# Substitutions in a minibinder against a bacterial esterase

The target is a bacterial esterase.

Target sequence: MNIKDFKHTTKIKVRFSDLDAMQHVNNAAYLTYLEEARINYFNTLFNRKKESLDFEAVVGRIEINYLYPIVFGDEVEVYTRISKLGTKSVDVEHIIVVKKGNKLIKAATSLTKLVYYDYKVQTTKVIPEEAKVKIVKFEGLSV

Starting binder sequence: MLLYELVIRENETHPLFGGKPVRREIVVRNYSDGTQRVRVRTNADPEIRALLADNSRRAYRKARRLADRYR

Modelled complex:
């Protein structure tokens, strides 16, 4: 994963309560940072202004690589993009970076598979065409 | 009947592990009778598991909370 391939970033506020006994951000908090970034990403993509989204997709799988510890006071950003469109699913890539002075350090990378889901009938569904068009346009994906 | 499955795969690289990643897989399954079952697997030996115990407990709880959204 290369940061240059990403167009969207979310600033993360590290909280003292995110730390484990080793004074590093615990692994579960990384997943929370990814979730915040996904919400911001889809809000940007669909031009929405608040977190009360219609949640059309569920998380089916998260792969995450922890590469560098985050500590309290670090400047943290999450880069987010959709790297693949399936029929009912999207692959979302993330890079968590820490800014140390003039350096950017990769703290984690992640691949998250989201599956579109219709809550009314409680089954998976095909990605709506409107959503697919917006994803393709924003990310410059081949169809 | 299985209603929902969440898989979380974690890979940690630490100098103390000789450069080999420590892997953990958490699978949460929600069933139609209201039960939730969680399975955790790791390649870490017992000593490394003890060092990572707090992170593992937090990851376990987070995985359960994420899956609870889809019950």

All structures and binding outcomes described here are computational predictions, with no measurements behind them.

## L51V+N55I+Y70Q

In the starting design, the first parent, binder Asn55 hydrogen-bonds to the backbone of target Asn27, and binder Tyr70 rests on target Val58 and Tyr119. Leu51, on the same binder helix, has no stable contact. The mutant underperforms severely in silico and is discarded. It cannot be placed reliably on the target, so the loss cannot be traced to one substitution.

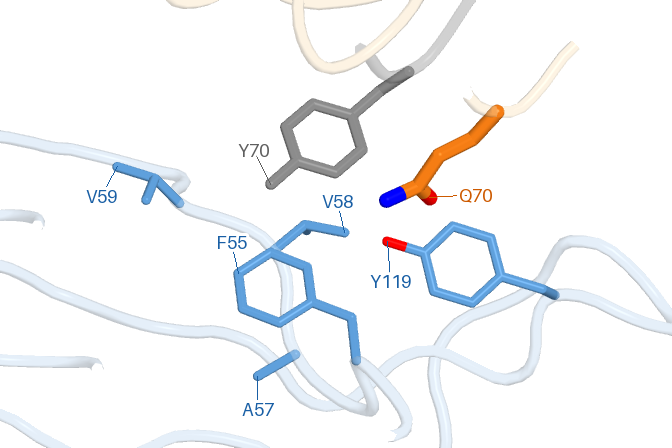
Y70Q, overlaid on the parent's pose near target Val58 and Tyr119, with the old side chain gray, the new one orange and target residues blue. The close-ups each come from a single predicted structure, whose polar contacts are dashed; the description keeps to bonds found in a majority of the models.

## V7T+E12I

On the binder's first strand, Val7 pairs with the backbone of target Gly60 and Ile62 and touches Arg61. Binder Glu12 hydrogen-bonds to target Asn27 and lies against Tyr66. Superior by the score, this mutant becomes the parent. Binder Thr7 keeps valine's contacts, while Ile12 retains only target Tyr66. A nonpolar side chain may suit that aromatic ring better than a carboxylate does.

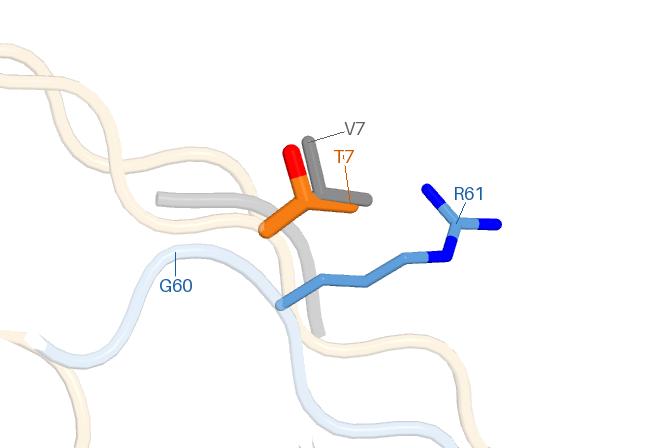
V7T beside target Gly60 and Arg61.

## T7V+K62R

Binder Thr7 touches target Arg61. Lys62, on the binder helix, lies across target Ala28 and Leu31, hydrogen-bonds to Thr32 and forms a salt bridge with Glu35. The pair underperforms the parent in silico. Arginine preserves both polar interactions, but binder Val7 leaves target Arg61, and binder Thr13 loses a hydrogen bond to target Tyr66. These small changes do not identify the cause.

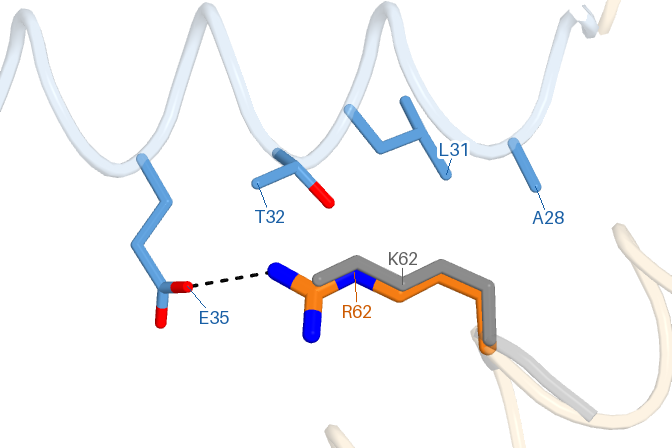
K62R with target Ala28, Leu31, Thr32 and Glu35.

## H14W

His14, in the loop after the binder's first strand, contacts target Pro69. Replacing it with tryptophan leaves the score essentially unchanged, and the parent stays. The larger ring also reaches target Tyr30, Tyr66, Leu67 and Tyr68, so broader contact need not improve predicted binding.

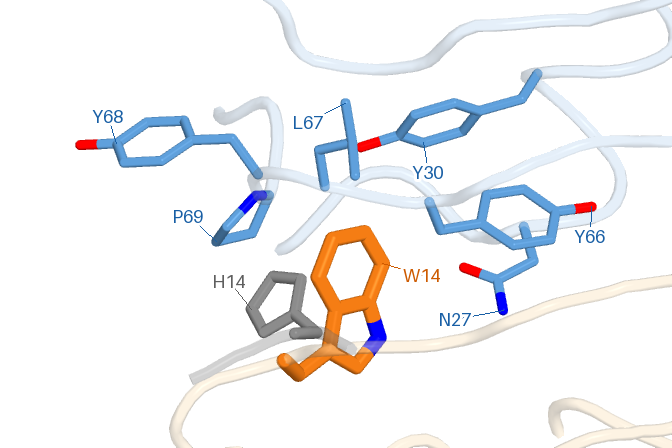
H14W near target Tyr30, Tyr66, Tyr68 and Pro69.

## K62Y

Tyrosine replaces binder Lys62, the partner of target Thr32 and Glu35. The mutant is on a par with the parent in silico and is not retained. Its ring covers target Leu31 and Thr32, and it hydrogen-bonds to Glu35, suggesting that a neutral donor can stand in for the salt bridge.

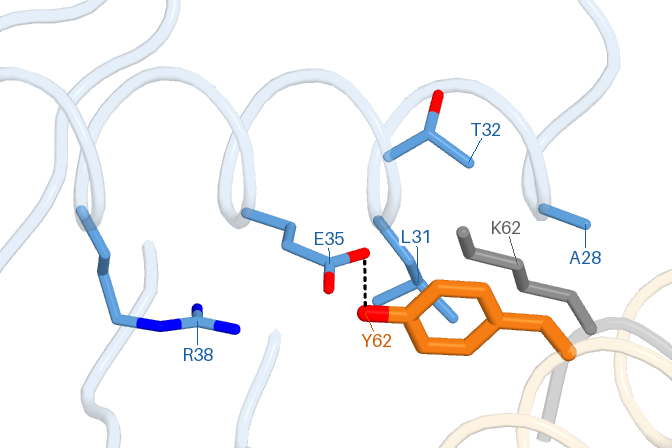
K62Y with target Leu31, Thr32 and Glu35.

## N11S+L16P+R58E

Asn11 on the binder strand hydrogen-bonds to target Asn65, while binder loop residue Leu16 has no lasting contact. Arg58 on the binder helix bonds to the backbone of target Leu19 and touches Asn26. By the score, the mutant is far inferior. Both hydrogen bonds disappear, binder Pro16 only grazes target Met22, and the binder shifts. Lost polar anchors are a plausible cause, though proline may also distort the loop.

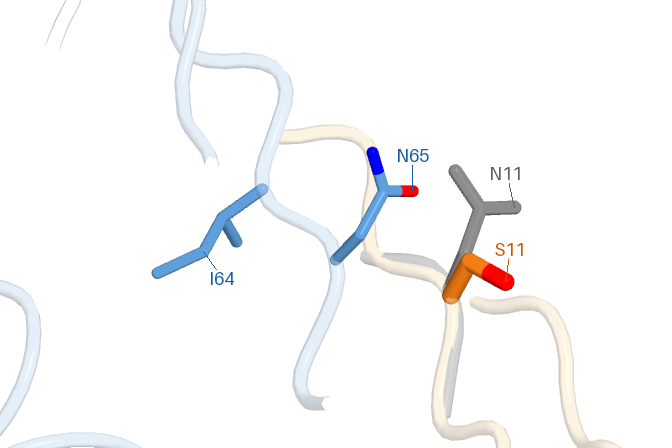
N11S beside target Ile64 and Asn65.

## T7V

Binder Thr7, next to target Arg61, reverts to valine on its own. The mutant scores about level with the parent, which keeps threonine. Both β-branched residues support the same strand pairing and side-chain contact. By inference, E12I drove the earlier gain and K62R the loss in T7V+K62R.

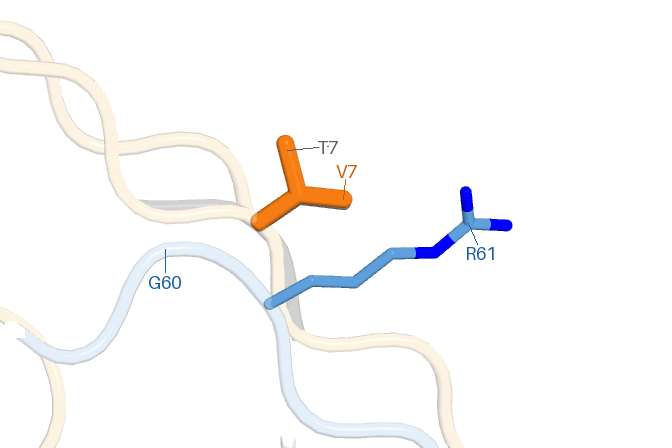
T7V beside target Gly60 and Arg61.

## Y4H+E10Q

On the first strand, binder Tyr4 covers target Val58 and Val59 and bonds to the latter's backbone. Binder Glu10 touches target Ile64 and hydrogen-bonds to Tyr66. In silico, the mutant underperforms. Both hydrogen bonds survive, but binder His4 no longer packs against target Val59. Either the smaller ring or the missing negative charge could be responsible.

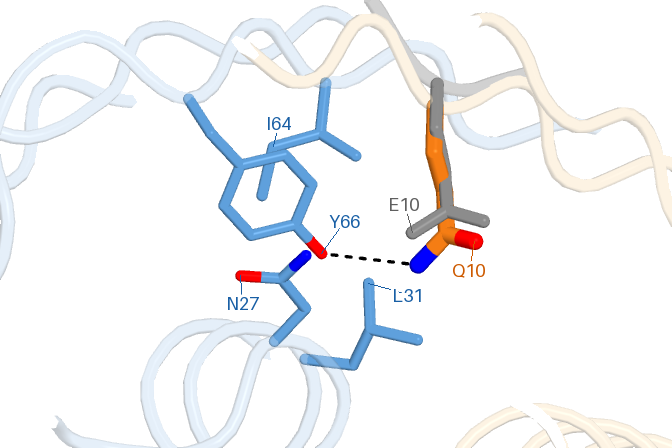
E10Q near target Ile64 and Tyr66.

## R24L

Arg24, on the binder's second strand, only brushes target Asn27. The leucine mutant proves far inferior by the score. Leucine makes no stable target contact, and so small a change does not explain the loss. Arginine may instead support the binder's fold or charge balance.

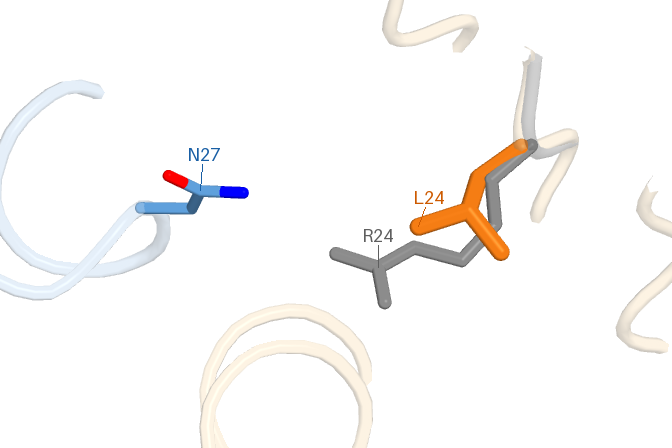
R24L near target Asn27.

## A59Q

Ala59 on the binder helix makes marginal contact with target Ala28. With glutamine here, the mutant outperforms the parent in silico and replaces it. Binder Gln59 reaches target Asn27, Ala28 and Leu31 and hydrogen-bonds to Tyr66, while binder Asn55 gains a bond to target Asn27. The longer side chain probably fills a gap and links the target's helix and strand.

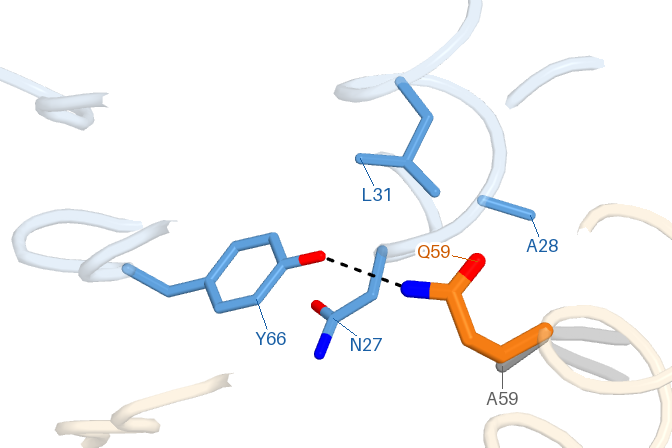
A59Q among target Asn27, Ala28, Leu31 and Tyr66.

## Y4L+L16F+Q59T

In the parent, binder Tyr4 bonds to the backbone of target Val59, binder Leu16 touches target Met22, and binder Gln59 bonds to target Tyr66. The score hardly moves, and none of the three substitutions is kept. Both hydrogen bonds go, although binder Leu4 still meets target Val58. Binder Phe16 spans target Met22 and His24, which may offset the losses.

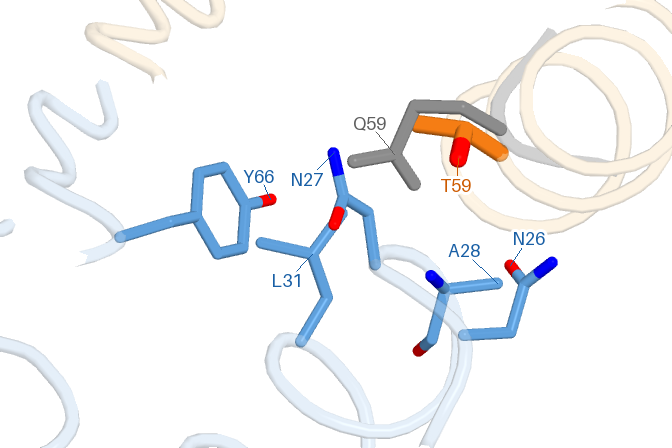
Q59T near target Asn26, Asn27, Ala28 and Leu31.

## L16M+R58T+Q59R

Binder Leu16 rests on target Met22, while binder Arg58 and Gln59 bond to target Leu19 and Tyr66, respectively. This combination underperforms by a wide margin in silico. Methionine keeps the loop contact, but binder Thr58 disengages, Arg59 retains only target Ala28, and the binder moves. Removing two neighbouring helix anchors is a likely cause.

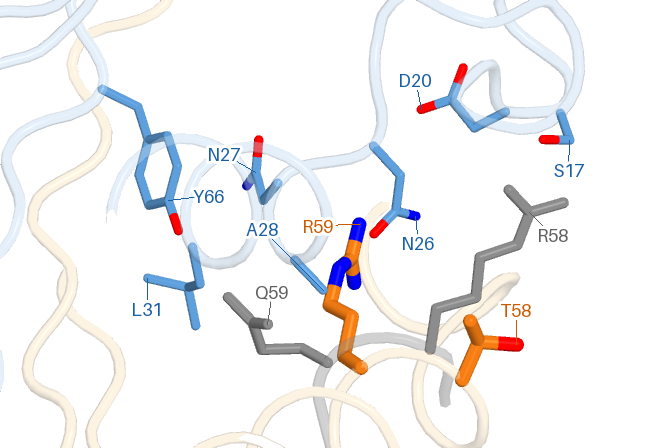
Q59R and R58T near target Asp20, Asn26, Ala28 and Tyr66.

## R9H+N11V+L66V

Binder strand residue Arg9 sits near the like-charged target Arg61, and binder Asn11 bonds to target Asn65. Leu66 on the binder helix skims target Leu31, Glu35 and Ile62. The result is markedly inferior by the score. Binder His9 hydrogen-bonds to target Arg61, and binder Val66 meets target Val59, but binder Val11 cannot form asparagine's side-chain bond. That loss, shared with N11S, may outweigh any relief of repulsion, although neither mutant isolates it.

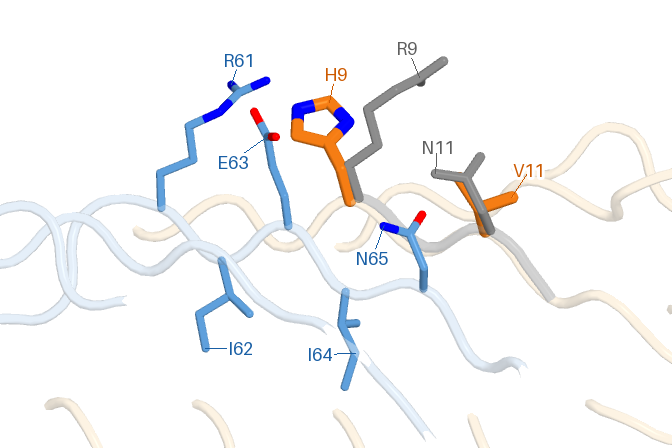
R9H and N11V along target Arg61, Glu63 and Asn65.

## I12R+K62H

Binder Ile12 lies against target Tyr66, and binder Lys62 engages target Thr32 and Glu35. The double mutant heavily underperforms in silico. Binder Arg12 still touches the tyrosine, whereas His62 keeps only target Ala28 and Leu31. Histidine may be too short to reach the polar partners, though the arginine could contribute to the loss.

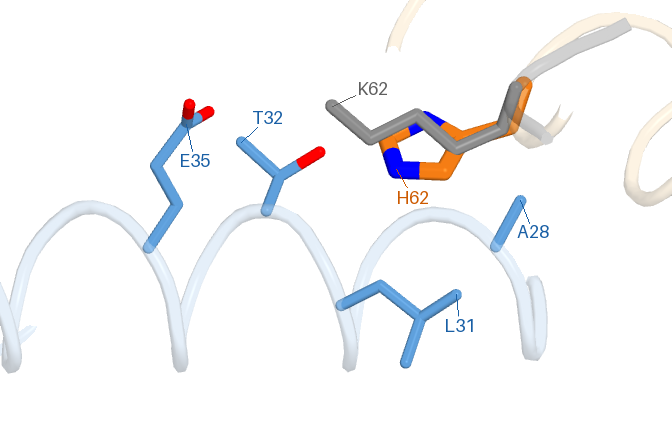
K62H with target Ala28, Leu31, Thr32 and Glu35.

## K62I

Binder Lys62, bonded to target Thr32 and Glu35, is the only residue changed. The score places this mutant as far inferior to the parent. Isoleucine contacts target Ala28, Leu31 and Thr32 but forms neither polar interaction, and binder Asn55 releases target Asn27. Since tyrosine is tolerated, a polar link to target Glu35 appears important, although K62R suggests that it is not sufficient.

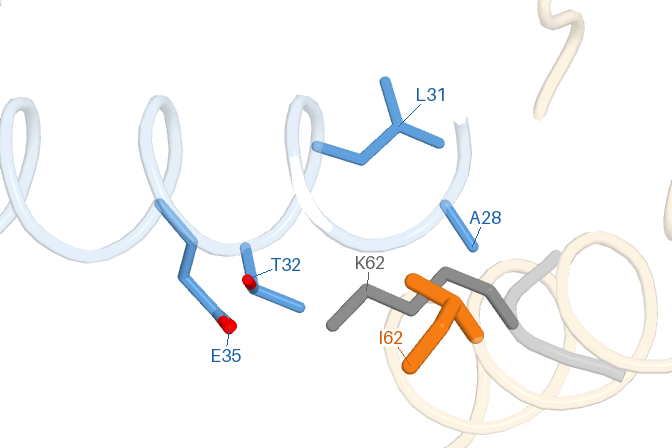
K62I with target Ala28, Leu31, Thr32 and Glu35.

## T7I+R24K+R58A

Binder Thr7 touches target Arg61, and binder Arg24 grazes target Asn27. Binder Arg58 bonds to target Leu19 and lies along Asp20 and Asn26. The mutant underperforms in silico. Binder Ile7 keeps only its backbone pairing, Lys24 has no stable contact, and Ala58 scarcely reaches the target. Shortening Arg58 may explain the decline, but the three effects are not separated.

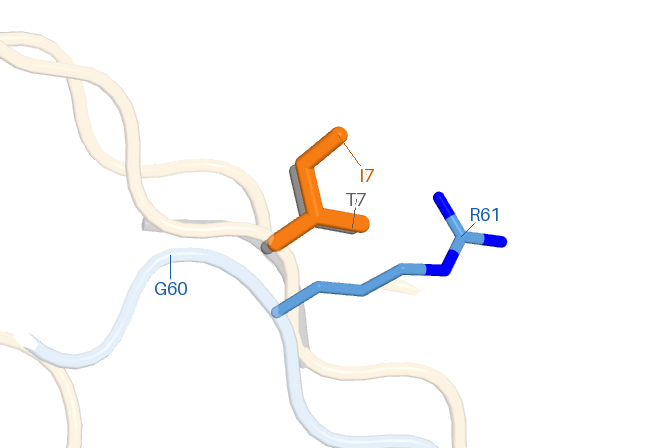
T7I beside target Gly60 and Arg61.

## L16E+F17L+L66I

In the binder loop, Leu16 touches target Met22, and its neighbour Phe17 has no persistent target contact. Binder Leu66 lightly meets target Leu31, Glu35 and Ile62. The mutant is superior by the score, and all three substitutions carry forward. Binder Glu16 hydrogen-bonds to target His24, while binder Leu17 and Ile66 behave like their predecessors. The new bond is the most visible explanation, though effects within the binder remain possible.

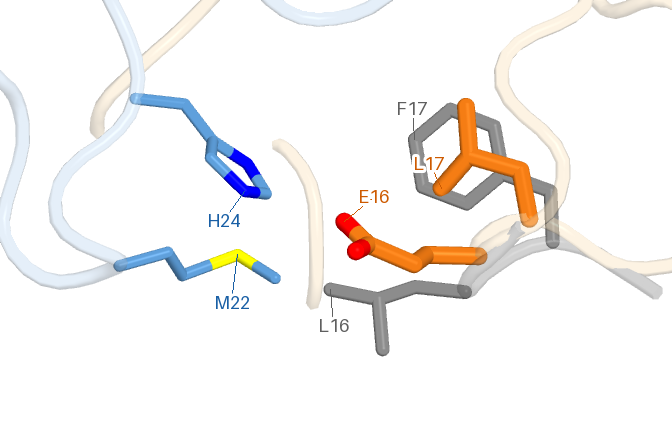
L16E and F17L near target Met22 and His24.

## I8Y+N11M+K62S

Binder strand residue Ile8 contacts target Ile62, binder Asn11 bonds to target Asn65, and binder Lys62 holds target Thr32 and Glu35. In silico, the mutant greatly underperforms and is dropped. Binder Tyr8 adds contact with target Leu31, but binder Met11 loses the side-chain bond and Ser62 falls out of reach. Extra packing apparently cannot replace these polar interactions.

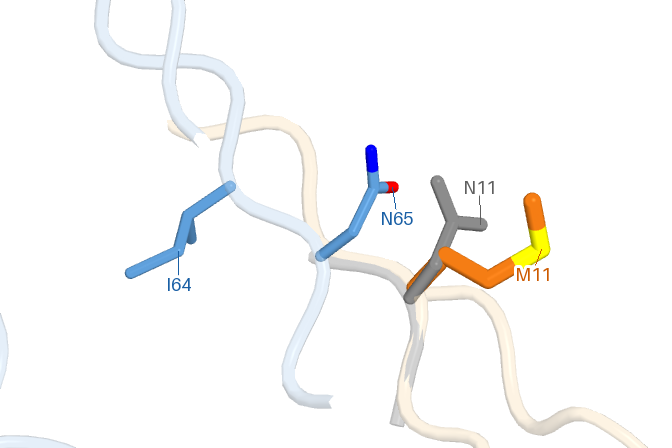
N11M beside target Ile64 and Asn65.

## V7T+E12I+L16E+F17L+A59Q+L66I

The best design carries these six substitutions. It far outperforms the starting binder in silico, and its interface is predicted with confidence.

Final binder sequence: MLLYELTIRENITHPELGGKPVRREIVVRNYSDGTQRVRVRTNADPEIRALLADNSRRQYRKARRIADRYR

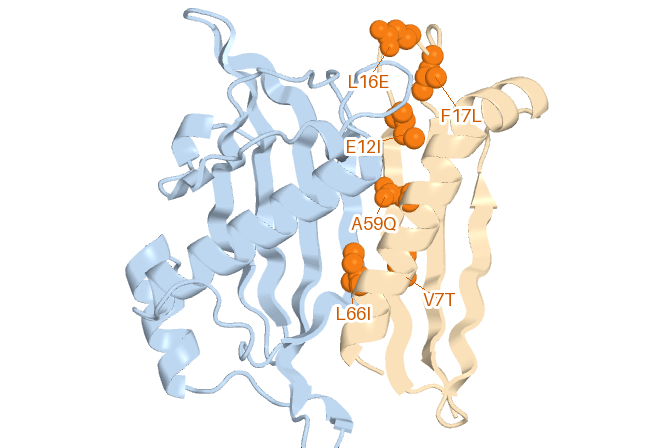
The final complex, with the target pale blue, the binder pale orange and side chains that differ from the start as orange spheres.

The predictions favor a binder strand whose positions 7, 9, 11 and 13 pair with the target backbone from Gly60 to Tyr66. Along it, they favor threonine or valine at 7, asparagine at 11 for target Asn65, and isoleucine at 12 against target Tyr66. Binder Tyr4, Glu10 and Tyr70 supply further contacts, though none is tested alone. In the binder loop, the best design uses glutamate at 16 to reach target His24, and extra bulk at 14 brings no benefit.

On the binder helix, the predictions favor long polar side chains: arginine at 58 for the backbone of target Leu19, glutamine at 59 for target Tyr66, and lysine at 62 for target Thr32 and Glu35, with tyrosine tolerated there. They argue most directly against isoleucine at binder position 62 and leucine at 24. Combined substitutions also caution against histidine, serine or arginine at 62, and against replacing binder Asn11 or Arg58.